The nanobody covered a largely hydrophobic surface on a bacterial GIY-YIG domain-containing protein: a stretch of β-strand with backbone groups available for hydrogen bonding, flanked by helices carrying aromatic and aliphatic side chains.

Target sequence: MYKVYILVSQKDGSLYTGVTEDLIERLKAHNSGSSKYSSSKRPFKIAWYCVFKDKLKALQFEKYLKQGSGFAFARKHLI

Starting nanobody: QVQLVESGGGLVQAGGSLRLSCAASGFTVSTAQMGWYRQAPGKQRELVAAIVPVDITDYADFVEGRFTISRGNAKNTVYLQMNSLSVEDTAVYYCATPLLTRKTELIEYWGQGTQVTVSS

The two are predicted to dock like this:
Amino acid sequence: MYKVYILVSQKDGSLYTGVTEDLIERLKAHNSGSSKYSSSKRPFKIAWYCVFKDKLKALQFEKYLKQGSGFAFARKHLI
Amino acid sequence: QVQLVESGGGLVQAGGSLRLSCAASGFTVSTAQMGWYRQAPGKQRELVAAIVPVDITDYADFVEGRFTISRGNAKNTVYLQMNSLSVEDTAVYYCATPLLTRKTELIEYWGQGTQVTVSS
């Protein structure tokens, strides 16, 4: 099962979209990572998620949410 | 207090049709993933169909085009139209939704299920 997720930065409200098989572990990695980009935006909370059986559909939906119209949809309706 | 209440199950002859309903309260179905699952005796619960926002759907392979998931946003309800039913479709059917708690914990809410029995 594949989770498509949206994280929201608690510092600046910016959104991060991804796909994972283990969302709790992925959130922990985002909040404990050493990347300079993620450190300026930590901590993150899960704002929204869904679950796909089909990996390809999960990746297609992730791509949609990352595009301008899907990003606007997510900000207006999902978070 | 999230609640999911399934209805529409019953006894139907092979080749027949049923429409299941899942009335939701405590959240808005149009902004959530909604799913139908089934469990036959002695088997594990398995996904039947799911619908995400913007009406993208995901179906199990065994559905083979026979079932359609949809939602009625005005009634905050999700449907499963089941056509060309066979004995292998006999199971308890559950509505479920993956949501977040206030503590951002992943949680799945489940209805109590509705029995579908297909006779030959």
């Amino acid at each position: 099962m594949y989770k498509v997720y949206i994280l929201v930065s608690q510092k600046d409200g910016s959104l991060y979209t991804g796909v994972t098989e283990d969302l709790i572990e992925r959130l922990k990695a985002h909040n404990s990572g050493s990347s300079k980009y993620s450190s300026s935006k930590r901590p993150f909370k899960i704002a929204w998620y869904c679950v796909f059986k089909d990996k390809l559909k999960a990746l297609q939906f992730e791509k949609y949410l990352k595009q301008g119209s899907g990003f606007a949809f997510a900000r207006k309706h999902l978070i | 207090q999230v609640q999911l209440v399934e209805s529409g199950g019953g006894l139907v002859q092979a080749g027949g049709s049923l429409r299941l309903s899942c009335a939701a309260s405590g959240f808005t179905v149009s902004t959530a993933q909604m799913g139908w699952y089934r469990q036959a005796p002695g088997k594990q619960r398995e996904l039947v169909a799911a619908i995400v926002p913007v009406d993208i759907t995901d179906y199990a392979d065994f559905v083979e085009g026979r079932f359609t998931i949809s939602r009625g946003n005005a009634k905050n309800t999700v449907y499963l139209q089941m056509n060309s039913l066979s004995v292998e479709d006999t199971a308890v059917y559950y509505c479920a939704t993956p949501l977040l708690t206030r503590k951002t914990e992943l949680i799945e809410y489940w209805g109590q299920g509705t029995q579908v029995t297909v006779s030959s």

All structures and effects described here were computed, and none was measured experimentally. Numbering is sequential along each chain and follows no antibody scheme. Each variant was compared with the working design, meaning the best nanobody up to that point.

## Variant 1: Val52His/Thr104Gly

Val52 in CDR2 rested against target Cys50, Phe52 and Phe61, while Thr104 in CDR3 only grazed target Lys45 and Ile46. Val52His/Thr104Gly made predicted binding weaker and was dropped. No reliable pose emerged. A polar imidazole may have suited the hydrophobic patch poorly, but added loop flexibility from glycine could also have contributed.

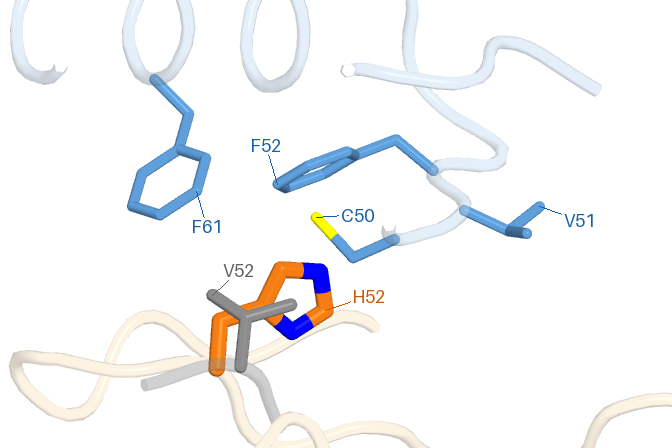
Val52His beside target Cys50, Val51, Phe52 and Phe61, with the old side chain gray, the new one orange and target residues blue. These views use one predicted model apiece and draw its polar contacts as dashes; the discussion ignores those that don't recur across predictions.

## Variant 2: Leu106Pro

Leu106 in CDR3 touched target Lys3, Leu23, Ile24 and Tyr49. The Leu106Pro mutant showed enhanced predicted binding and became the working design. Proline kept target Ile24 and Tyr49, gave up the other partners and reached Ile46. Its ring restricts the backbone, so it may have steadied the loop while still offering a nonpolar surface.

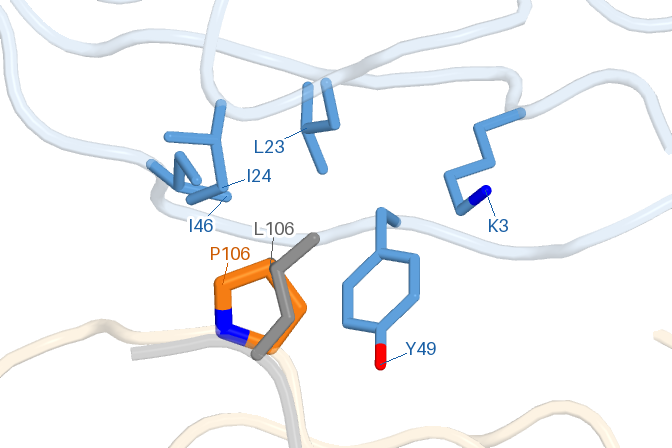
Leu106Pro with target Lys3, Leu23, Ile24, Ile46 and Tyr49.

## Variant 3: Val54Leu

Val54 in CDR2 lay against target Tyr64 and Phe73. The binder bearing Val54Leu was predicted to engage the target more tightly, and the substitution was kept. Leucine met the same rings, perhaps fitting them better with its longer reach. Elsewhere, binder Leu47 and Asp58 gained packing against target Lys53, while binder Thr31 lost target His77 and binder Val52 lost target Phe61.

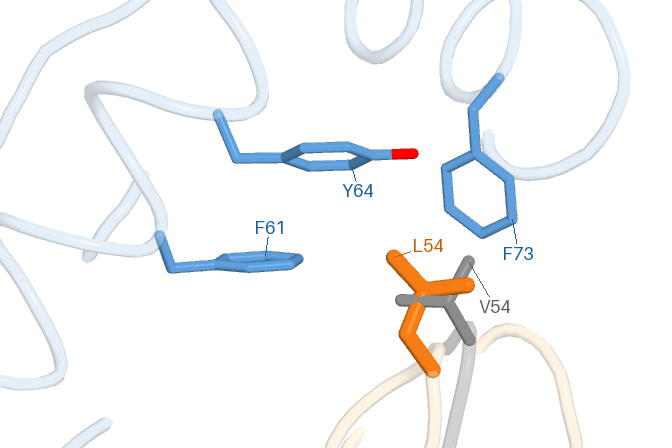
Val54Leu with target Phe61, Tyr64 and Phe73.

## Variant 4: Thr31Gly

Thr31 in CDR1 hydrogen-bonded through its backbone to target Trp48. With Thr31Gly in place, predicted binding went down, so threonine stayed. The hydrogen bond survived, leaving no contact change to explain the result. Glycine may have made the loop more costly to order.

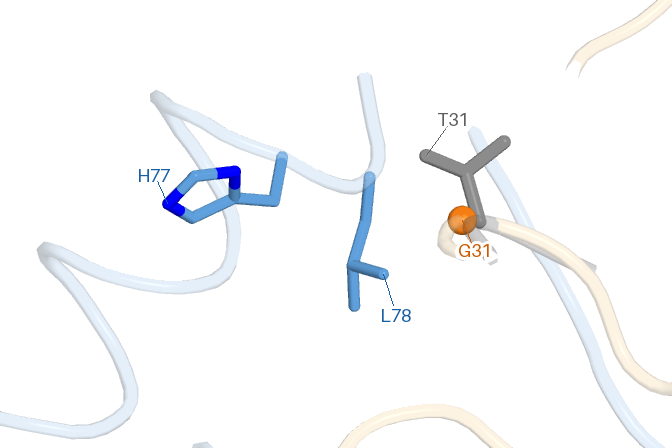
Thr31Gly with target His77 and Leu78.

## Variant 5: Thr31Ala/Ala32His

This pair changed Thr31 again, with its backbone bond to target Trp48, along with its CDR1 neighbor Ala32, which had no consistent target contact. Introducing Thr31Ala/Ala32His gave tighter predicted binding, and both were carried forward. Ala31 retained the bond, and His32 lightly brushed the same tryptophan. The threonine side chain thus seemed dispensable, though neither substitution could be credited alone.

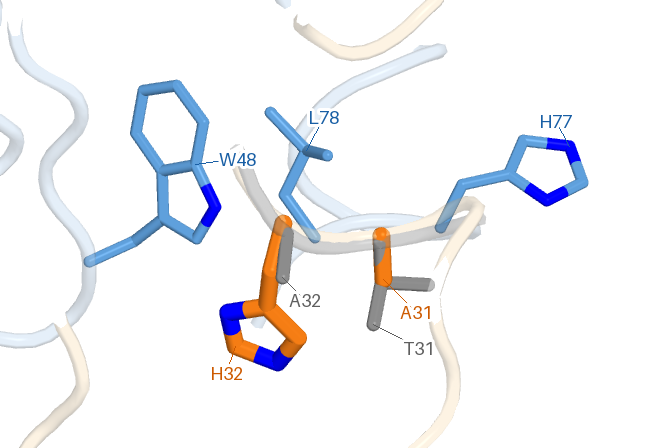
Thr31Ala/Ala32His with target Trp48, His77 and Leu78.

## Variant 6: Val29Phe

Val29 in CDR1 made no persistent contact with the target. Val29Phe made predicted binding much stronger and joined the working design. Phenylalanine also stayed off the target, but binder Ile56 and Asp58 both gained contact with target Phe52. The effect was presumably indirect, perhaps through better packing within the nanobody that positioned its loops.

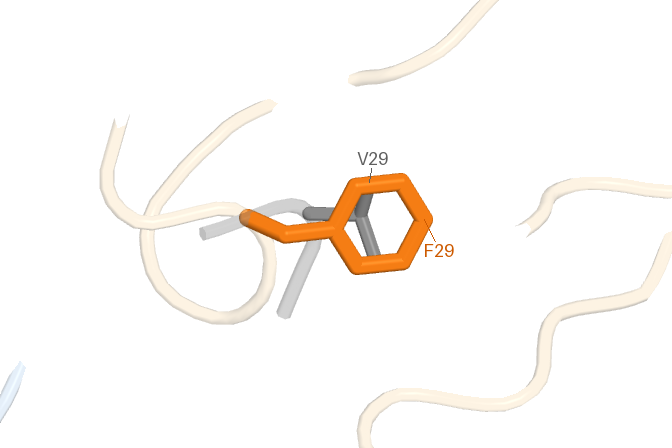
Val29Phe, with no target residue near enough to be drawn.

## Variant 7: Asp58Glu/Leu100Thr

Asp58 in CDR2 touched target Phe52 and Lys53 and hydrogen-bonded to the backbone of Lys53 and Asp54, close to the latter's negative charge. Leu100 in CDR3 covered target Ile46, Ala47 and Tyr49. The Asp58Glu/Leu100Thr mutant showed diminished predicted binding and was set aside.

Glutamate kept the hydrogen bonds, avoided the like charge and reached target Lys57. However, threonine lost target Ala47, and binder Ile56 lost target Phe52. Poorer hydrophobic packing may have outweighed any electrostatic relief, although the substitutions were not tested separately.

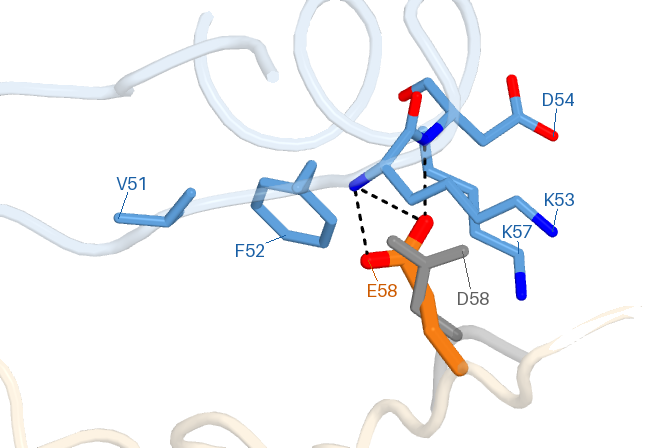
Asp58Glu with target Val51, Phe52, Lys53, Asp54 and Lys57.

## Variant 8: Gln33Ile/Thr104Tyr

Gln33 in CDR1 lay on target Cys50 and Val51 and hydrogen-bonded to the Val51 backbone. Binder Thr104 only skimmed target Lys45 and Ile46. The binder bearing Gln33Ile/Thr104Tyr was predicted to engage far less tightly than the working design, and it could not be placed with confidence. Isoleucine cannot supply glutamine's side-chain hydrogen bond, a plausible cause, though the bulky tyrosine may also have interfered.

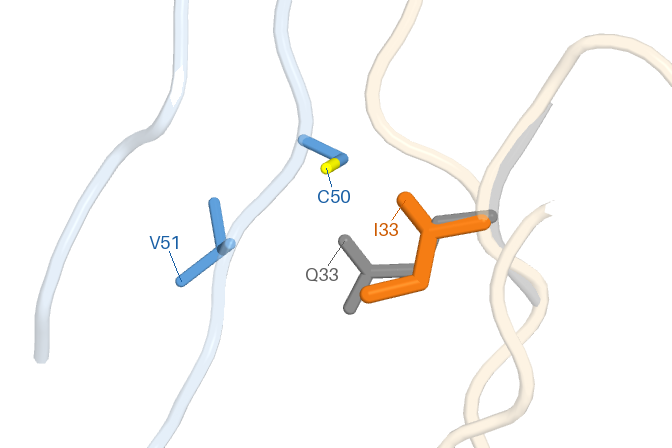
Gln33Ile with target Cys50 and Val51.

## Variant 9: Ile56Val

Ile56 in CDR2 leaned on target Phe52 and Phe61. When Ile56Val was made, predicted binding stayed about level, and isoleucine was retained. Valine reached both rings, and binder Val52 regained target Phe61. The patch apparently tolerated a slightly smaller branched side chain.

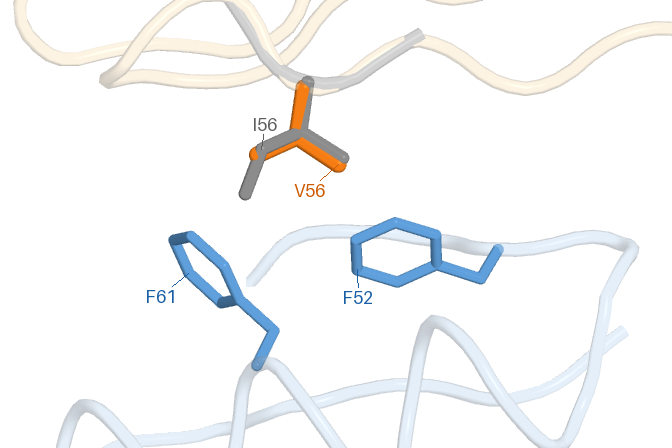
Ile56Val with target Phe52 and Phe61.

## Variant 10: Val52His/Pro106Ile

Binder Val52 contacted target Cys50 and Phe52, and binder Pro106 sat against target Ile24, Ile46 and Tyr49. Introducing Val52His/Pro106Ile gave much looser binding in the model. Histidine kept valine's partners and added a hydrogen bond to the target Val51 backbone, but isoleucine held only Tyr49.

Within CDR3, Pro98 lost target Val51 and Leu99 lost its backbone bond to target Tyr49. That fitted the idea of proline organizing the loop, but histidine, also present in variant 1, could have shared the blame.

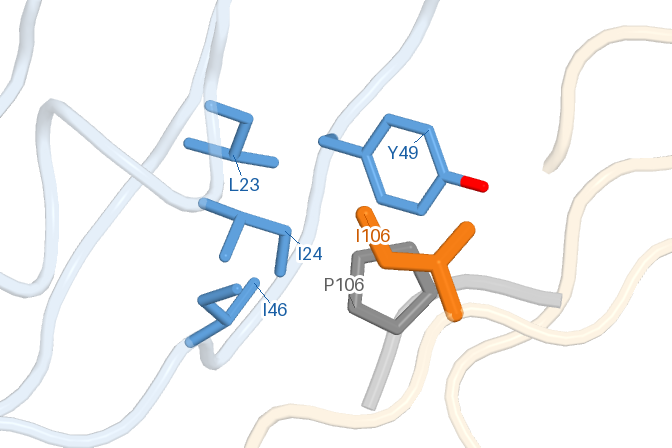
Pro106Ile with target Leu23, Ile24, Ile46 and Tyr49.

## Variant 11: Leu54Phe

Leu54 in CDR2 nestled against target Tyr64 and Phe73. Leu54Phe made predicted binding much weaker. Phenylalanine touched the same residues, and binder Val52 even regained target Phe61, so the contacts did not explain the drop. Since leucine also outperformed valine, the site may have needed some reach without the bulk of a rigid ring.

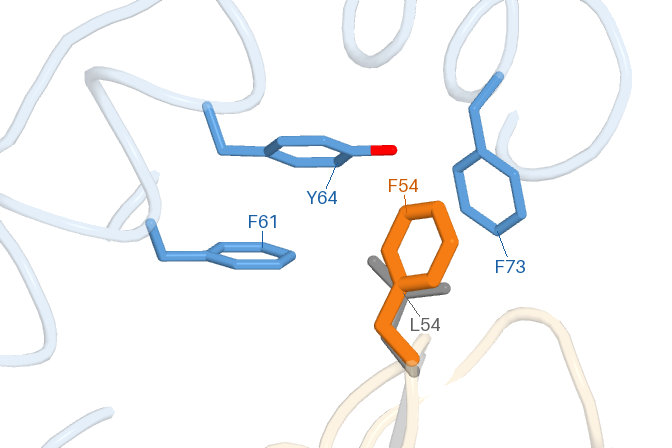
Leu54Phe with target Phe61, Tyr64 and Phe73.

## Variant 12: Gln33Val/Thr57Gln

Binder Gln33 contacted target Cys50 and Val51, bonding to the latter's backbone, while Thr57 in CDR2 used its own backbone to bond to target Lys57. For the Gln33Val/Thr57Gln mutant, computed binding was greatly diminished, with no dependable pose. A backbone bond could in principle survive the change at position 57, so loss of the Gln33 amide was the likelier, though unproven, cause.

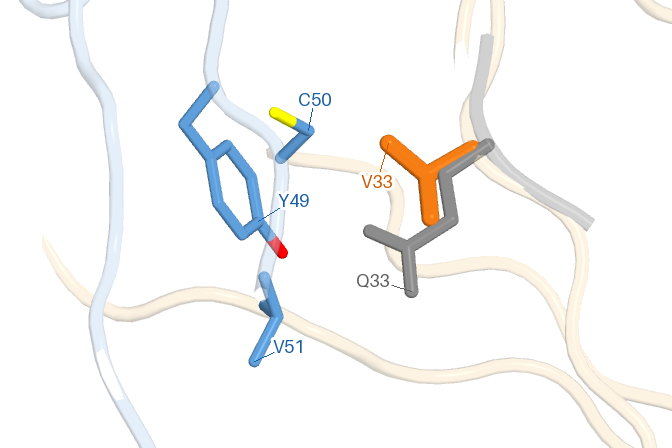
Gln33Val, laid onto the earlier design's pose, with target Tyr49, Cys50 and Val51.

## Variant 13: Leu100Tyr

Leu100 in CDR3 lay across target strand residues Ile46, Ala47 and Tyr49. The binder bearing Leu100Tyr was predicted to hold the target far less tightly. Tyrosine gained a hydrogen bond to the target Ile46 backbone but lost Tyr49. Binder Leu99 also lost its backbone bond to that residue, and binder Pro98 and Ile56 lost target Val51 and Phe52, respectively. The larger ring probably shifted CDR3, at a cost the new bond could not repay.

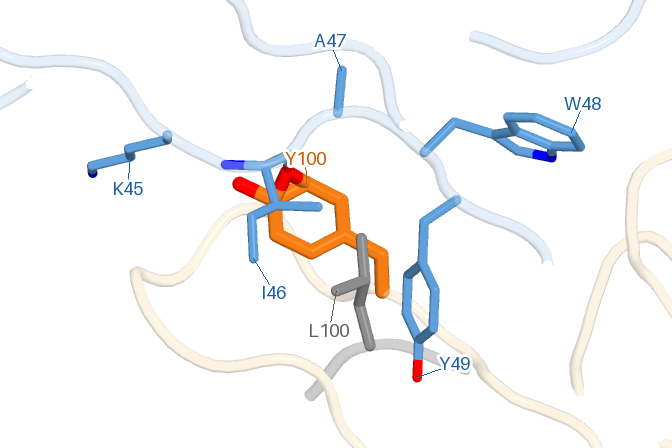
Leu100Tyr with target Lys45, Ile46, Ala47, Trp48 and Tyr49.

## Variant 14: Tyr59Phe

Tyr59 in CDR2 made only glancing contact with target Lys53. With Tyr59Phe, predicted binding essentially stayed put, and the working design kept tyrosine. Phenylalanine made the same marginal contact, suggesting that the hydroxyl contributed little.

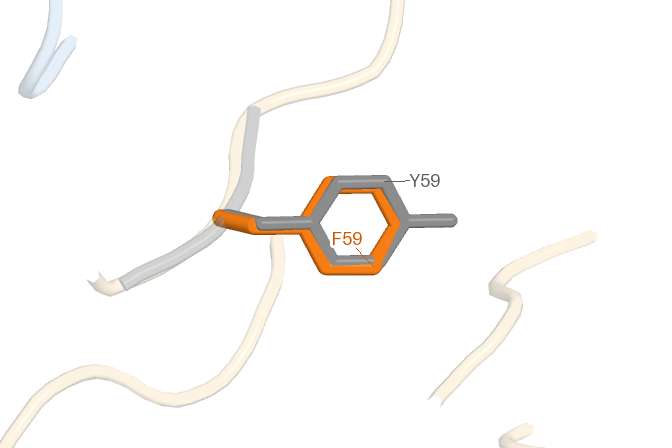
Tyr59Phe, with no target residue close enough to be shown.

## Variant 15: Gln33Trp

Here binder Gln33, which touched target Cys50 and Val51 and bonded to the Val51 backbone, was changed alone. Introducing Gln33Trp gave far looser predicted binding and no trustworthy pose. Tryptophan was probably too large to take the amide's place against the strand. Together with the isoleucine and valine variants, this pointed to a need for glutamine's shape and hydrogen bonding.

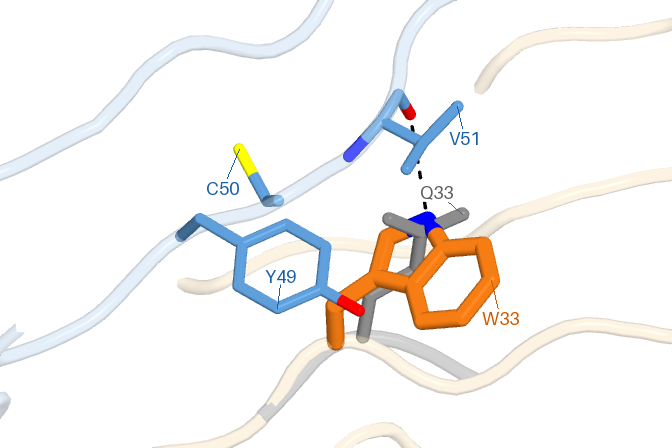
Gln33Trp with target Tyr49, Cys50 and Val51.

## Variant 16: Val52Gly

Val52 in CDR2 sat on target Cys50 and Phe52. Val52Gly made predicted binding much weaker and left the nanobody's placement uncertain. Removing the side chain likely opened a gap in the hydrophobic interface and may also have loosened the loop.

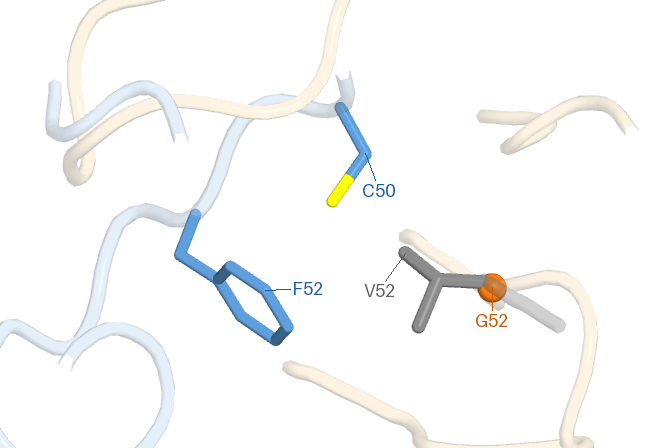
Val52Gly, laid onto the earlier design's pose, with target Cys50 and Phe52.

## The best design and what the predictions favored

The best design was variant 6, carrying Val29Phe/Thr31Ala/Ala32His/Val54Leu/Leu106Pro. Its predicted binding was far better than that of the starting nanobody, and its interface was modelled with confidence.

Final sequence: QVQLVESGGGLVQAGGSLRLSCAASGFTFSAHQMGWYRQAPGKQRELVAAIVPLDITDYADFVEGRFTISRGNAKNTVYLQMNSLSVEDTAVYYCATPLLTRKTEPIEYWGQGTQVTVSS

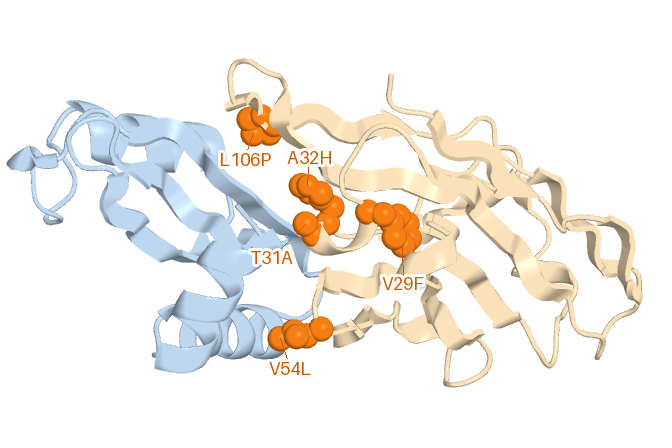
The whole final complex, with the target pale blue, the binder pale orange and side chains that differ from the start as orange spheres.

The predictions favored a binder that hydrogen-bonded along the target's strand and covered the hydrophobic surfaces on either side. Binder Gln33 supplied an amide for the target Val51 backbone, while the backbones of binder residues 31, 57 and 99 bonded to target Trp48, Lys57 and Tyr49, respectively. At the polar edge, binder Asp58 bonded to the backbone of target Lys53 and Asp54, and framework Asp61 formed a salt bridge with that lysine.

The target's aromatic patch was best served by aliphatic CDR2 residues: valine at 52, leucine at 54 and isoleucine or valine at 56, alongside the unvaried Pro53. In CDR3, the predictions favored leucine at 100 and proline at 106, both against target Ile46 and Tyr49. In CDR1, they favored the Ala31/His32 pair and, despite its lack of direct contact, phenylalanine at 29.

The binder changes to avoid, by these predictions, were replacing Gln33, putting glycine at 31 or 52, and putting phenylalanine at 54 or tyrosine at 100. Histidine at 52 was also suspect, although it was only tried in pairs. An extra hydrogen bond did not pay off when it came with lost CDR3 packing and backbone bonding along the strand.